An antibody that wants this patch of protein has to solve two problems at once. The target offers a greasy strip along its helices, with an aromatic ring at its center, and that strip rewards side chains that shed water. Around it sits a ring of mostly acidic residues, broken by an occasional positive one, where charge and hydrogen bonding matter more than grease. A binder has to cover the first without wasting the second.

The target is the polymerase beta nucleotidyltransferase domain-containing protein from Alteromonadales, and the binder is an antibody Fv, a heavy and a light variable domain. Nothing here was tested in the lab: the structures and the effects on binding are all a model's predictions.

Target sequence: MEMNRALKNEFDNTGLEADTIELLRLTFSKLPSVKRVVLYGSRAKGTHKLGSDIDITVELEDASQGSLATLFRIQEAIEDLDLIYKFDISLKNDIQNDTLIHHIERVGKTIYQRAPS
Starting binder, heavy then light: VH: DVQLQESGPSLVKPSQTLSLTCSVTGDKSRSGFQSWIRKFPGNRLEYMGYVDYNGNADYNPSLKSRISITRDTSKNQYYLDLNSVTTEDTATYYCANLLKHYWGQGTLVTVSA VL: DIVLTQSPATLSVTPGNSVSLSCRASQSISDALHWYQQKSHESPRLLIKYAAIRESGIPSRFSGSGSGTDFTLSINSVETEDFGMYFCQQFWSGPFTFGGGTKLEIK

Backbone model:
Amino acid sequence: MEMNRALKNEFDNTGLEADTIELLRLTFSKLPSVKRVVLYGSRAKGTHKLGSDIDITVELEDASQGSLATLFRIQEAIEDLDLIYKFDISLKNDIQNDTLIHHIERVGKTIYQRAPS
Amino acid sequence: DVQLQESGPSLVKPSQTLSLTCSVTGDKSRSGFQSWIRKFPGNRLEYMGYVDYNGNADYNPSLKSRISITRDTSKNQYYLDLNSVTTEDTATYYCANLLKHYWGQGTLVTVSA
Amino acid sequence: DIVLTQSPATLSVTPGNSVSLSCRASQSISDALHWYQQKSHESPRLLIKYAAIRESGIPSRFSGSGSGTDFTLSINSVETEDFGMYFCQQFWSGPFTFGGGTKLEIK
């Protein structure tokens, strides 16, 4: 019924707690280059095992911001949270595998979406 | 506290492979982006490459044909192999984490006949 | 490769005075620049990250400024422990590169 409950229902089969999702959303909101963050892989499909990586891909507000520095800034922000999860983080524009792109489109769950300015 | 320590030979002959180990202690999280940097005589620093949390490496193109950076996550160790060394590879070699900014103490490697 | 040009190569200063060190990039790197200090027989120590953010534990007399191609490290009221080498490093794109360094020495 509340926003936190809605997040819990959408991510029930991912093994991610609502508090973790909210913390991630707050973190990405402080990174102006980040437009959208999508969970994919086994956690998005609900087929994960205990200890499975968290596979996320990041869409940037401006694709020209897709530098190693931008990726490292995102990685550092996640590492600073000191979570128990292992994150596999990529920039969406760097993904060239069509099978992976289609998988993300089919099963991806949006963790974070920046509101239009 | 996180500590990084380089180990390996201090003397390597030309044409041989330089092999170094970086041992990481005090970091209980899965870490990626462990890197190798070297400092030549005359204080010039050169970034050599890194390995990410999936074990994929990215190398300085100037070294691409000779360098390998790998890891053993069960030992929390990172390895540098530099093939076909010459006297121009004489340097102090550092391992460092690109995200957490921890550096090892460095190890001097001399390449000499 | 992105070239970082540091100037001056050597800077002689009396303790208590203030100095500024320059790093210029051959192309825009936004704020993707770190400043390191390295004293004799020590590992490099990160001072400033992302051009202007002081690393935890670094004295407030160190500050960084700039973006794009021109970057400055400022040290107010230099102390004797500050003498040594200073390097800038870009991480905008691979391969990452370092400047040639500035040696800060006692006048």

Residues are numbered sequentially along each chain, not by an antibody scheme. In the starting model, heavy F33, Y50, L98 and L99 all pack on the target's F72, and light F96 covers L68 and F72. Light F91 and W92 sit against A69 and S67. Around this core, heavy K100 pairs with E79, light D31 with R73 and light K49 with E76, while heavy N54 hydrogen-bonds to D88. This is the first template, and each variant below is compared with the template of its moment.

The first variant carries two light-chain mutations, Y50S and F91A. Y50, in CDR-L2, packs on the target's R73 and hydrogen-bonds to E76. F91, in CDR-L3, packs on A69 and shares a backbone-to-backbone hydrogen bond with it. The variant is expected to be a weaker binder, so the template stays. The model settles on no reliable placement for either new residue. A plausible reason is lost bulk, since both mutations swap an aromatic ring for a very small side chain.

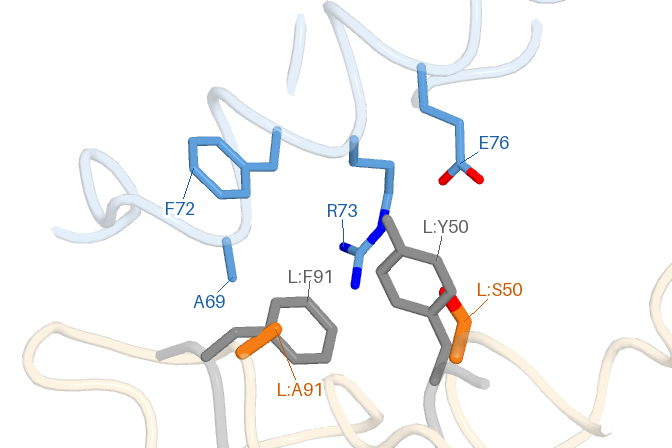
Light F91A and Y50S near target residues A69, F72, R73 and E76, with the old side chains in gray, the new ones in orange and the target in blue. These views use one predicted model apiece and draw its polar contacts as dashes; the discussion ignores those that don't recur across predictions.

Next come heavy N54G and light Y50L. Heavy N54, in CDR-H2, hydrogen-bonds to the target's D88; light Y50 still has its contacts with R73 and E76. Predicted affinity decreases, and neither mutation is kept. The new contacts can't be read with confidence, but glycine has no side chain and leucine no polar group, so both side chains probably give up their hydrogen bonds.

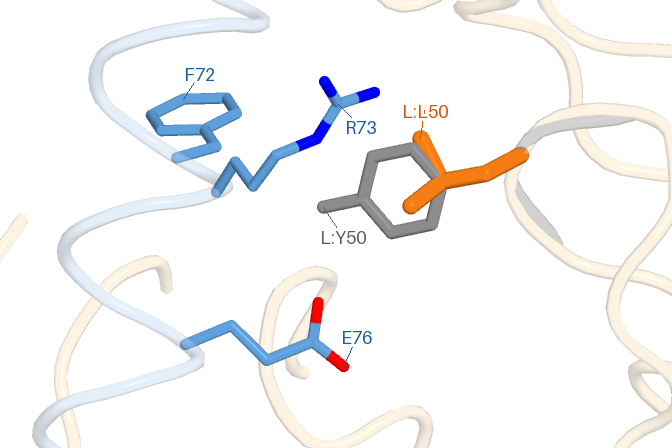
Light Y50L near target residues F72, R73 and E76, with the variant laid onto the earlier design's pose.

Another variant makes a gentler change at the same light-chain position, Y50F, which removes only the hydroxyl. It is paired with light G94I in CDR-L3, where the glycine just grazes the target's L68. This pair, too, is predicted to bind more weakly, and the template is unchanged. With no trustworthy pose, the two effects can't be separated. Loss of the tyrosine's hydrogen bond to E76 may contribute, because phenylalanine cannot make it.

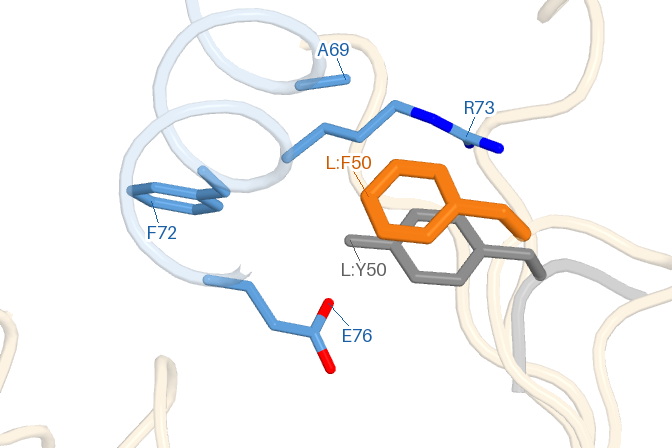
Light Y50F near target residues A69, F72, R73 and E76.

Heavy K100R now changes one positive side chain for another in CDR-H3, where the lysine packs on E79 and forms a salt bridge with it. Light A52S comes along in CDR-L2, at a position with no steady contact. Predicted affinity stays about the same, and the template is retained. R100 is modelled in salt bridges with E76 and D80 while still packing on E79, and S52 touches nothing steadily. Heavy Y50, meanwhile, loses its packing on F72, which may offset the extra charge pairing.

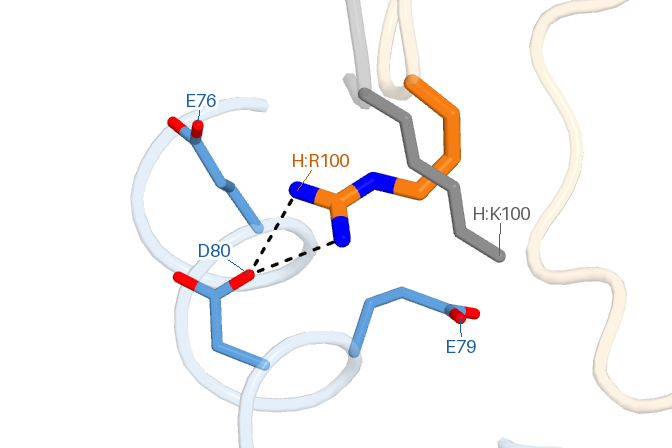
Heavy K100R near target residues E76, E79 and D80.

Two hydrophobic residues change next: heavy L99V, where the leucine packs on F72 and Q75, and light F96W, where the phenylalanine packs on L68 and F72. One side chain shrinks and the other grows. The result is a predicted weaker binder, and the template holds. No dependable pose shows which mutation matters more. The changes in size may fit the greasy strip less well, but that is only a guess.

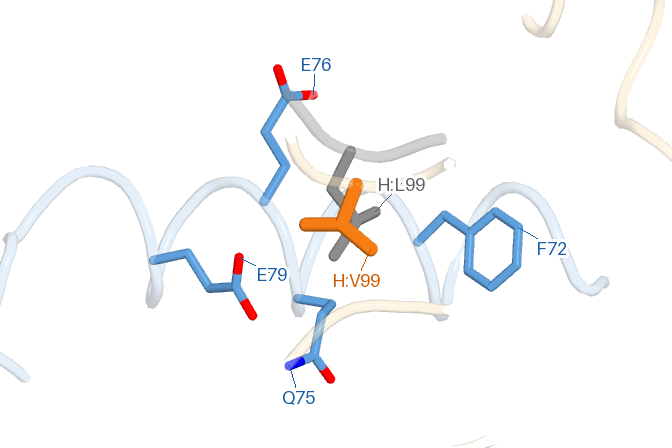
Heavy L99V near target residues F72, Q75, E76 and E79.

Heavy L99A trims the same leucine further, down to a single methyl group. Its partner is heavy S29T in CDR-H1, where the serine only brushes E79. The model expects weaker binding, and both mutations are dropped. Their new contacts are uncertain. Alanine offers much less greasy surface to F72 than leucine does, which is the likelier source of trouble, though the pairing leaves that unproven.

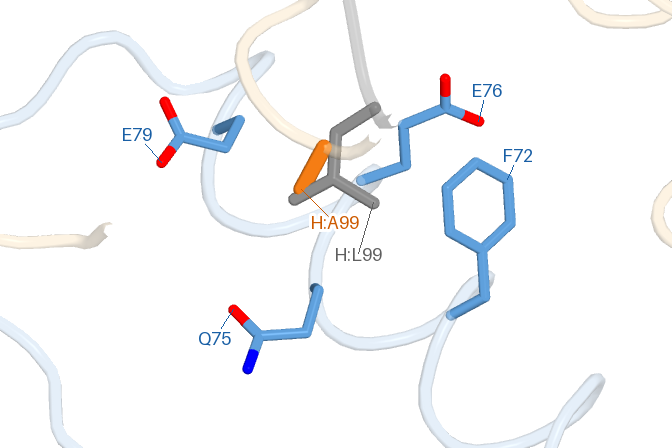
Heavy L99A near target residues F72, Q75, E76 and E79.

The next pair adds polar side chains: heavy G32N in CDR-H1, at a glycine without steady contact, and light S93N in CDR-L3, at a serine that barely meets L68. This variant is expected to be a stronger binder, and both mutations enter the template. Heavy N32 hydrogen-bonds to the target's Q75, and light N93 to the backbone of G66. The whole pose also shifts: heavy F33 now packs on L68 and L71, and heavy Y53 on D53, while heavy Y50 leaves F72 and light W92 leaves S67. The new hydrogen bonds probably help, but the shift may matter as much.

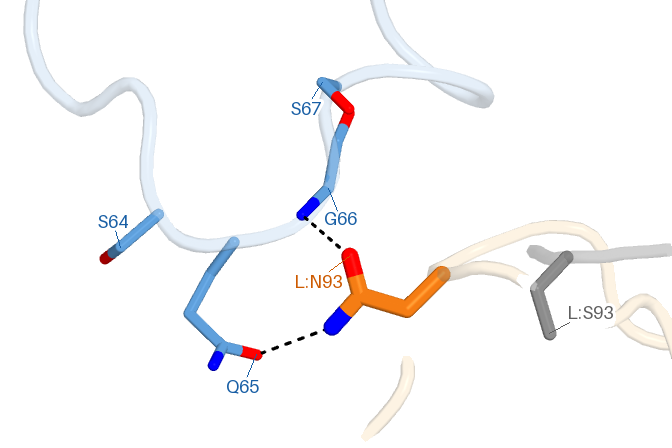
Light S93N near target residues S64, Q65, G66 and S67.

From this new template, heavy Y53W enlarges an aromatic residue in CDR-H2 that hydrogen-bonds to D53 and packs on D53 and D88. Light D31E lengthens the acid that pairs with R73. Predicted affinity decreases sharply, and the template stays put. The model can't place either new side chain with confidence. Tryptophan is bulkier and lacks the tyrosine's hydroxyl, so it may fit poorly here; the share owed to D31E is unknown.

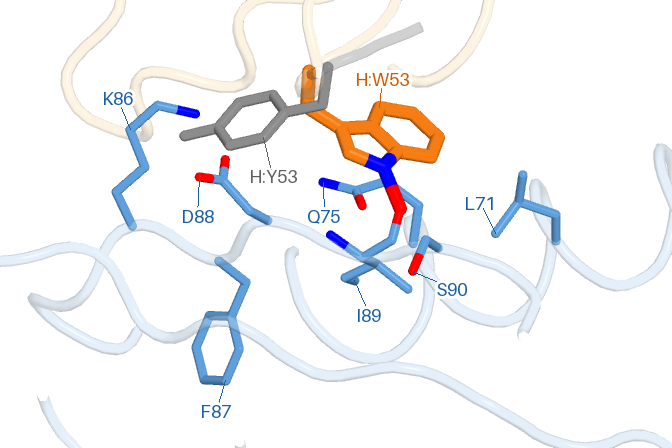
Heavy Y53W near target residues L71, Q75, K86, F87, D88, I89 and S90.

Heavy Y50F then removes a hydroxyl from a tyrosine that packs on the target's L68, and light A32F puts a large ring in CDR-L1 where an alanine just touches A69. This variant is predicted to be a far weaker binder, and neither mutation is carried forward. Again there is no reliable pose. The big ring at light 32 may crowd the surface around A69, a more drastic change than losing one hydroxyl.

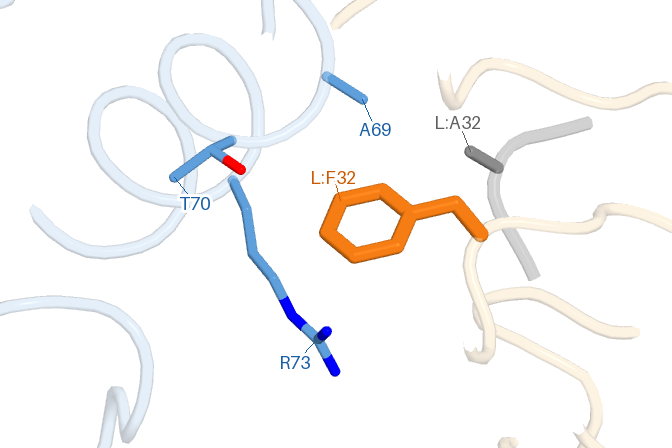
Light A32F near target residues A69, T70 and R73.

Two heavy-chain mutations follow. D52K reverses the charge at a CDR-H2 position with no steady contact, and K100R returns, this time where the lysine only skims E79. Predicted affinity increases, and both become part of the template. K52 hydrogen-bonds to the backbone of I89, and R100 forms a salt bridge with D80. Light W92 regains its packing on S67, while heavy F33 lets go of L68. Positive charge facing an acidic rim is a sensible explanation, with the credit shared between the two.

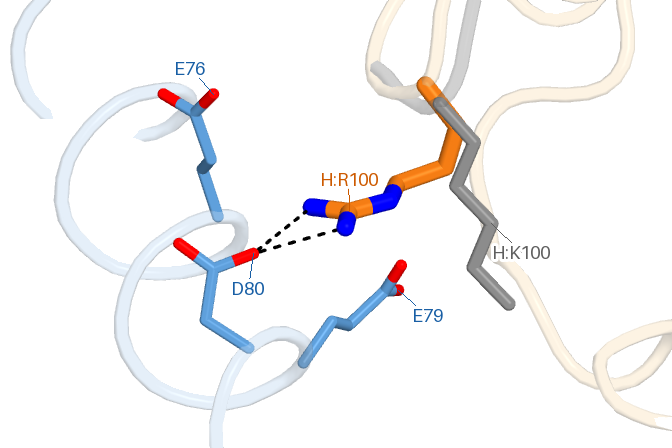
Heavy K100R near target residues E76, E79 and D80, with the old binder laid onto the new pose.

Heavy L99R and R100K now alter neighbors in CDR-H3. L99 packs on F72, Q75, E76 and E79, and R100 holds its salt bridge with D80. The variant is expected to bind far more weakly, so the template keeps both original residues. No confident contacts emerge for the replacements. Despite the acids nearby, a charged side chain at 99 probably pays a price for giving up leucine's greasy contact with F72.

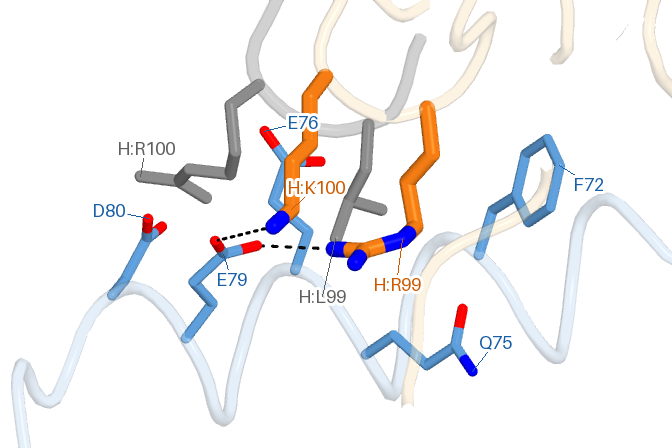
Heavy L99R and R100K near target residues F72, Q75, E76, E79 and D80.

In CDR-H1, heavy K28S removes a lysine that forms a salt bridge with D82, while heavy S29R places an arginine next door, where the serine has no steady contact. In effect, the positive charge moves by one position. The model predicts stronger binding, and the template takes both mutations. R29 picks up the salt bridge with D82, hydrogen-bonds to the backbone of L83 and packs on L83, I84 and K86; S28 merely grazes K86. Heavy R30 also hydrogen-bonds to the backbone of E79, and heavy Y53 packs on F87. Heavy D27 now lies close to D82, two like charges together. The broad reach of R29 likely outweighs the loss of K28.

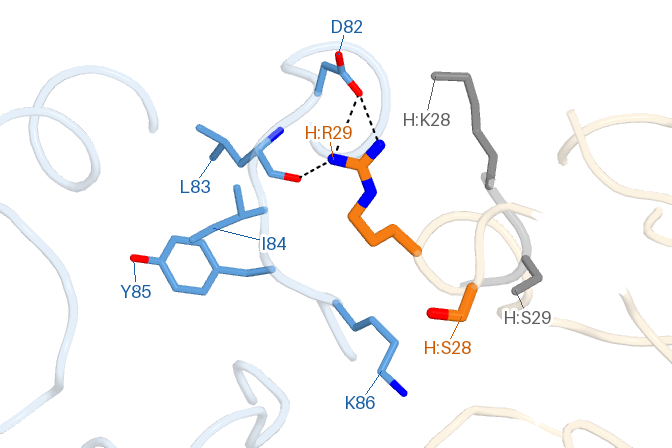
Heavy S29R and K28S near target residues D82, L83, I84, Y85 and K86, with the old binder laid onto the new pose.

Could position 28 use an arginine too? Heavy S28R tests that beside light Y50F, a mutation seen earlier. At this stage S28 barely reaches K86, and light Y50 packs on R73 and E76 and hydrogen-bonds to E76. Predicted affinity decreases, and the template remains. R28 finds no steady partner, and F50 keeps only its packing on R73. Heavy R29 loses its hydrogen bond to the backbone of L83 and its packing on I84, though light W92 gains contact with Q65 and G66. The missing hydrogen bond to E76 is a reasonable part of the explanation.

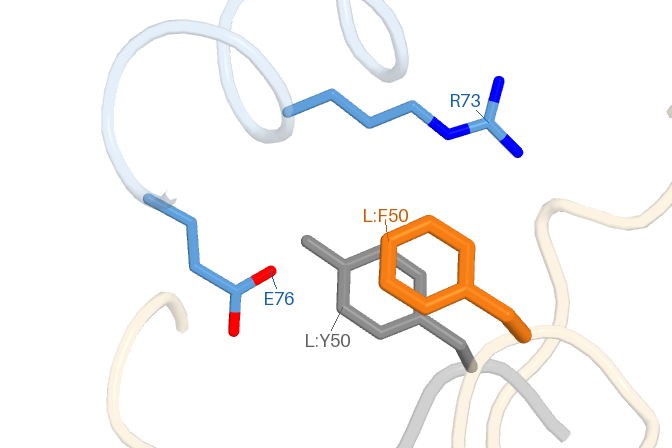
Light Y50F near target residues R73 and E76.

Heavy L99V comes back, now with heavy R100D. The leucine packs on F72, Q75 and E76, while the arginine forms salt bridges with E79 and D80, so the second mutation reverses a charge facing acids. Predicted affinity is essentially unchanged, and the template is kept. V99 retains all three of its neighbor's contacts, whereas D100 sits near the like-charged E79. Heavy R30 now packs on E79 and forms a salt bridge with it, which may compensate, and heavy N32 packs on Q75. Light W92 loses S67.

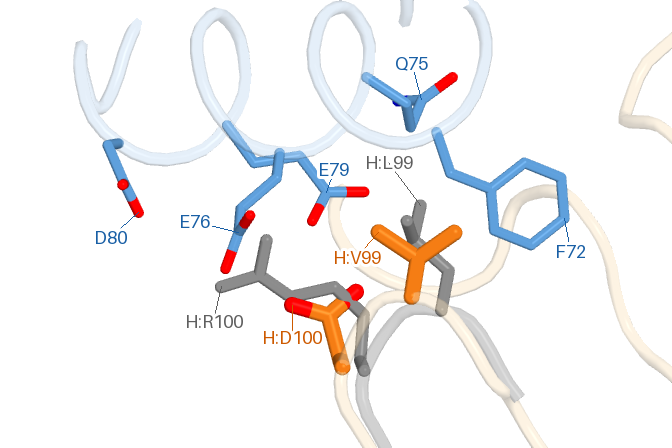
Heavy L99V and R100D near target residues F72, Q75, E76, E79 and D80.

Light G94S and F96M both fall in CDR-L3. G94 barely meets L68, and F96 packs on L68 and F72. Methionine exchanges a flat ring for a flexible, still greasy chain. This variant is expected to be a stronger binder, and both mutations join the template. The contacts themselves look the same: S94 still only brushes L68, and M96 still packs on L68 and F72. They don't explain the gain.

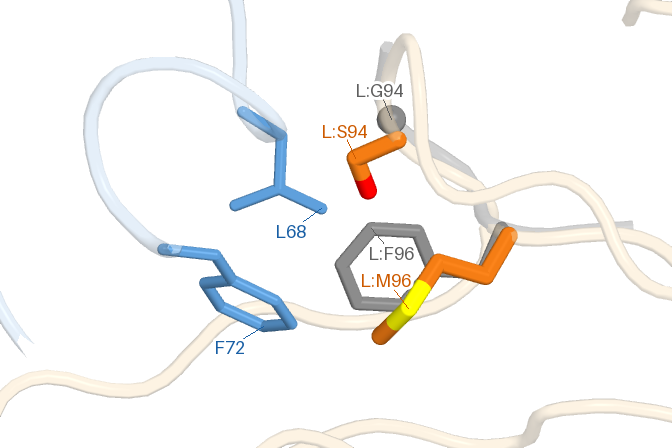
Light F96M and G94S near target residues L68 and F72.

Finally, heavy K52L replaces a lysine that forms a salt bridge with D88 and hydrogen-bonds to the backbone of I89, and heavy R100K shortens the arginine that pairs with E79 and D80. The variant is predicted to be a weaker binder, so neither mutation is adopted. L52 just grazes I89, and K100 keeps E79 but not D80. Heavy R29 also loses its hydrogen bonds to the backbones of D82 and L83, while new packing appears from heavy R30 on K86, light Y50 on E76 and light W92 on Q65. The likeliest cost is lost charge pairing with the acidic rim.

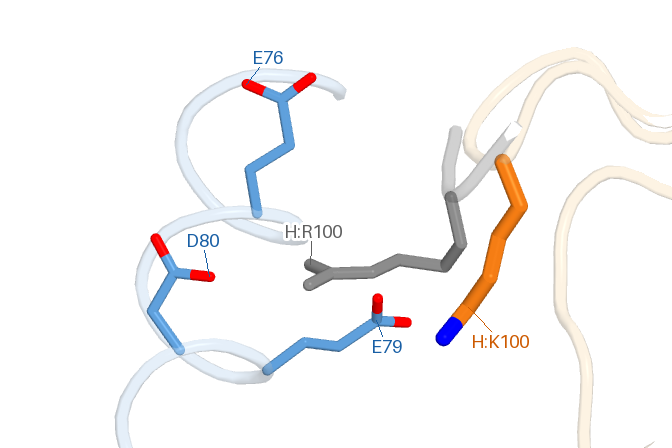
Heavy R100K near target residues E76, E79 and D80.

The best design overall is therefore the template that gained light G94S and F96M. It also carries heavy K28S, S29R, G32N, D52K and K100R, and light S93N. It is predicted to bind far more strongly than the starting antibody.

Final binder, heavy then light: VH: DVQLQESGPSLVKPSQTLSLTCSVTGDSRRSNFQSWIRKFPGNRLEYMGYVKYNGNADYNPSLKSRISITRDTSKNQYYLDLNSVTTEDTATYYCANLLRHYWGQGTLVTVSA VL: DIVLTQSPATLSVTPGNSVSLSCRASQSISDALHWYQQKSHESPRLLIKYAAIRESGIPSRFSGSGSGTDFTLSINSVETEDFGMYFCQQFWNSPMTFGGGTKLEIK

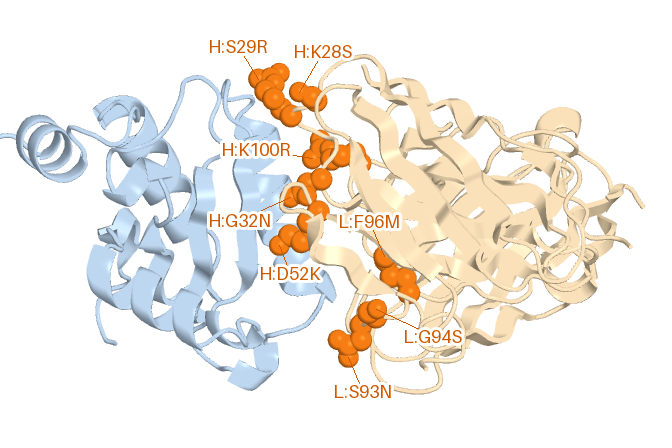
The whole final complex, with the target in pale blue, the binder in pale orange and the side chains that differ from the start as orange spheres.

What does this target want from a binder? For the greasy strip around L68, A69 and F72, the predictions favor hydrophobic side chains at heavy 33 and 99 and at light 91 and 96. At heavy 99, leucine is the safe choice and valine may do, but alanine and arginine appear only in weaker variants. At light 96, methionine appears in a stronger variant and tryptophan in a weaker one, each alongside another mutation.

For the acidic rim, the predictions favor positive charge where it can reach a partner. Heavy R29 meets D82 and heavy K52 meets D88; moving either position to a neutral residue looks unhelpful. An arginine at heavy 28 finds no such partner. Heavy 100 is less clear: arginine reaches E79 and D80, yet aspartate, paired with L99V, costs nothing overall.

Polar contacts complete the picture. Light Y50 is the most consistent lesson, since serine, leucine and phenylalanine all come with weaker predicted binding, and only tyrosine both packs on R73 and hydrogen-bonds to E76. Asparagine suits heavy 32, beside Q75, and heavy 54, beside D88. Heavy Y53 and light D31 are best left alone, although they were changed only together. The same caution applies to heavy Y50 and to a bulky ring at light 32.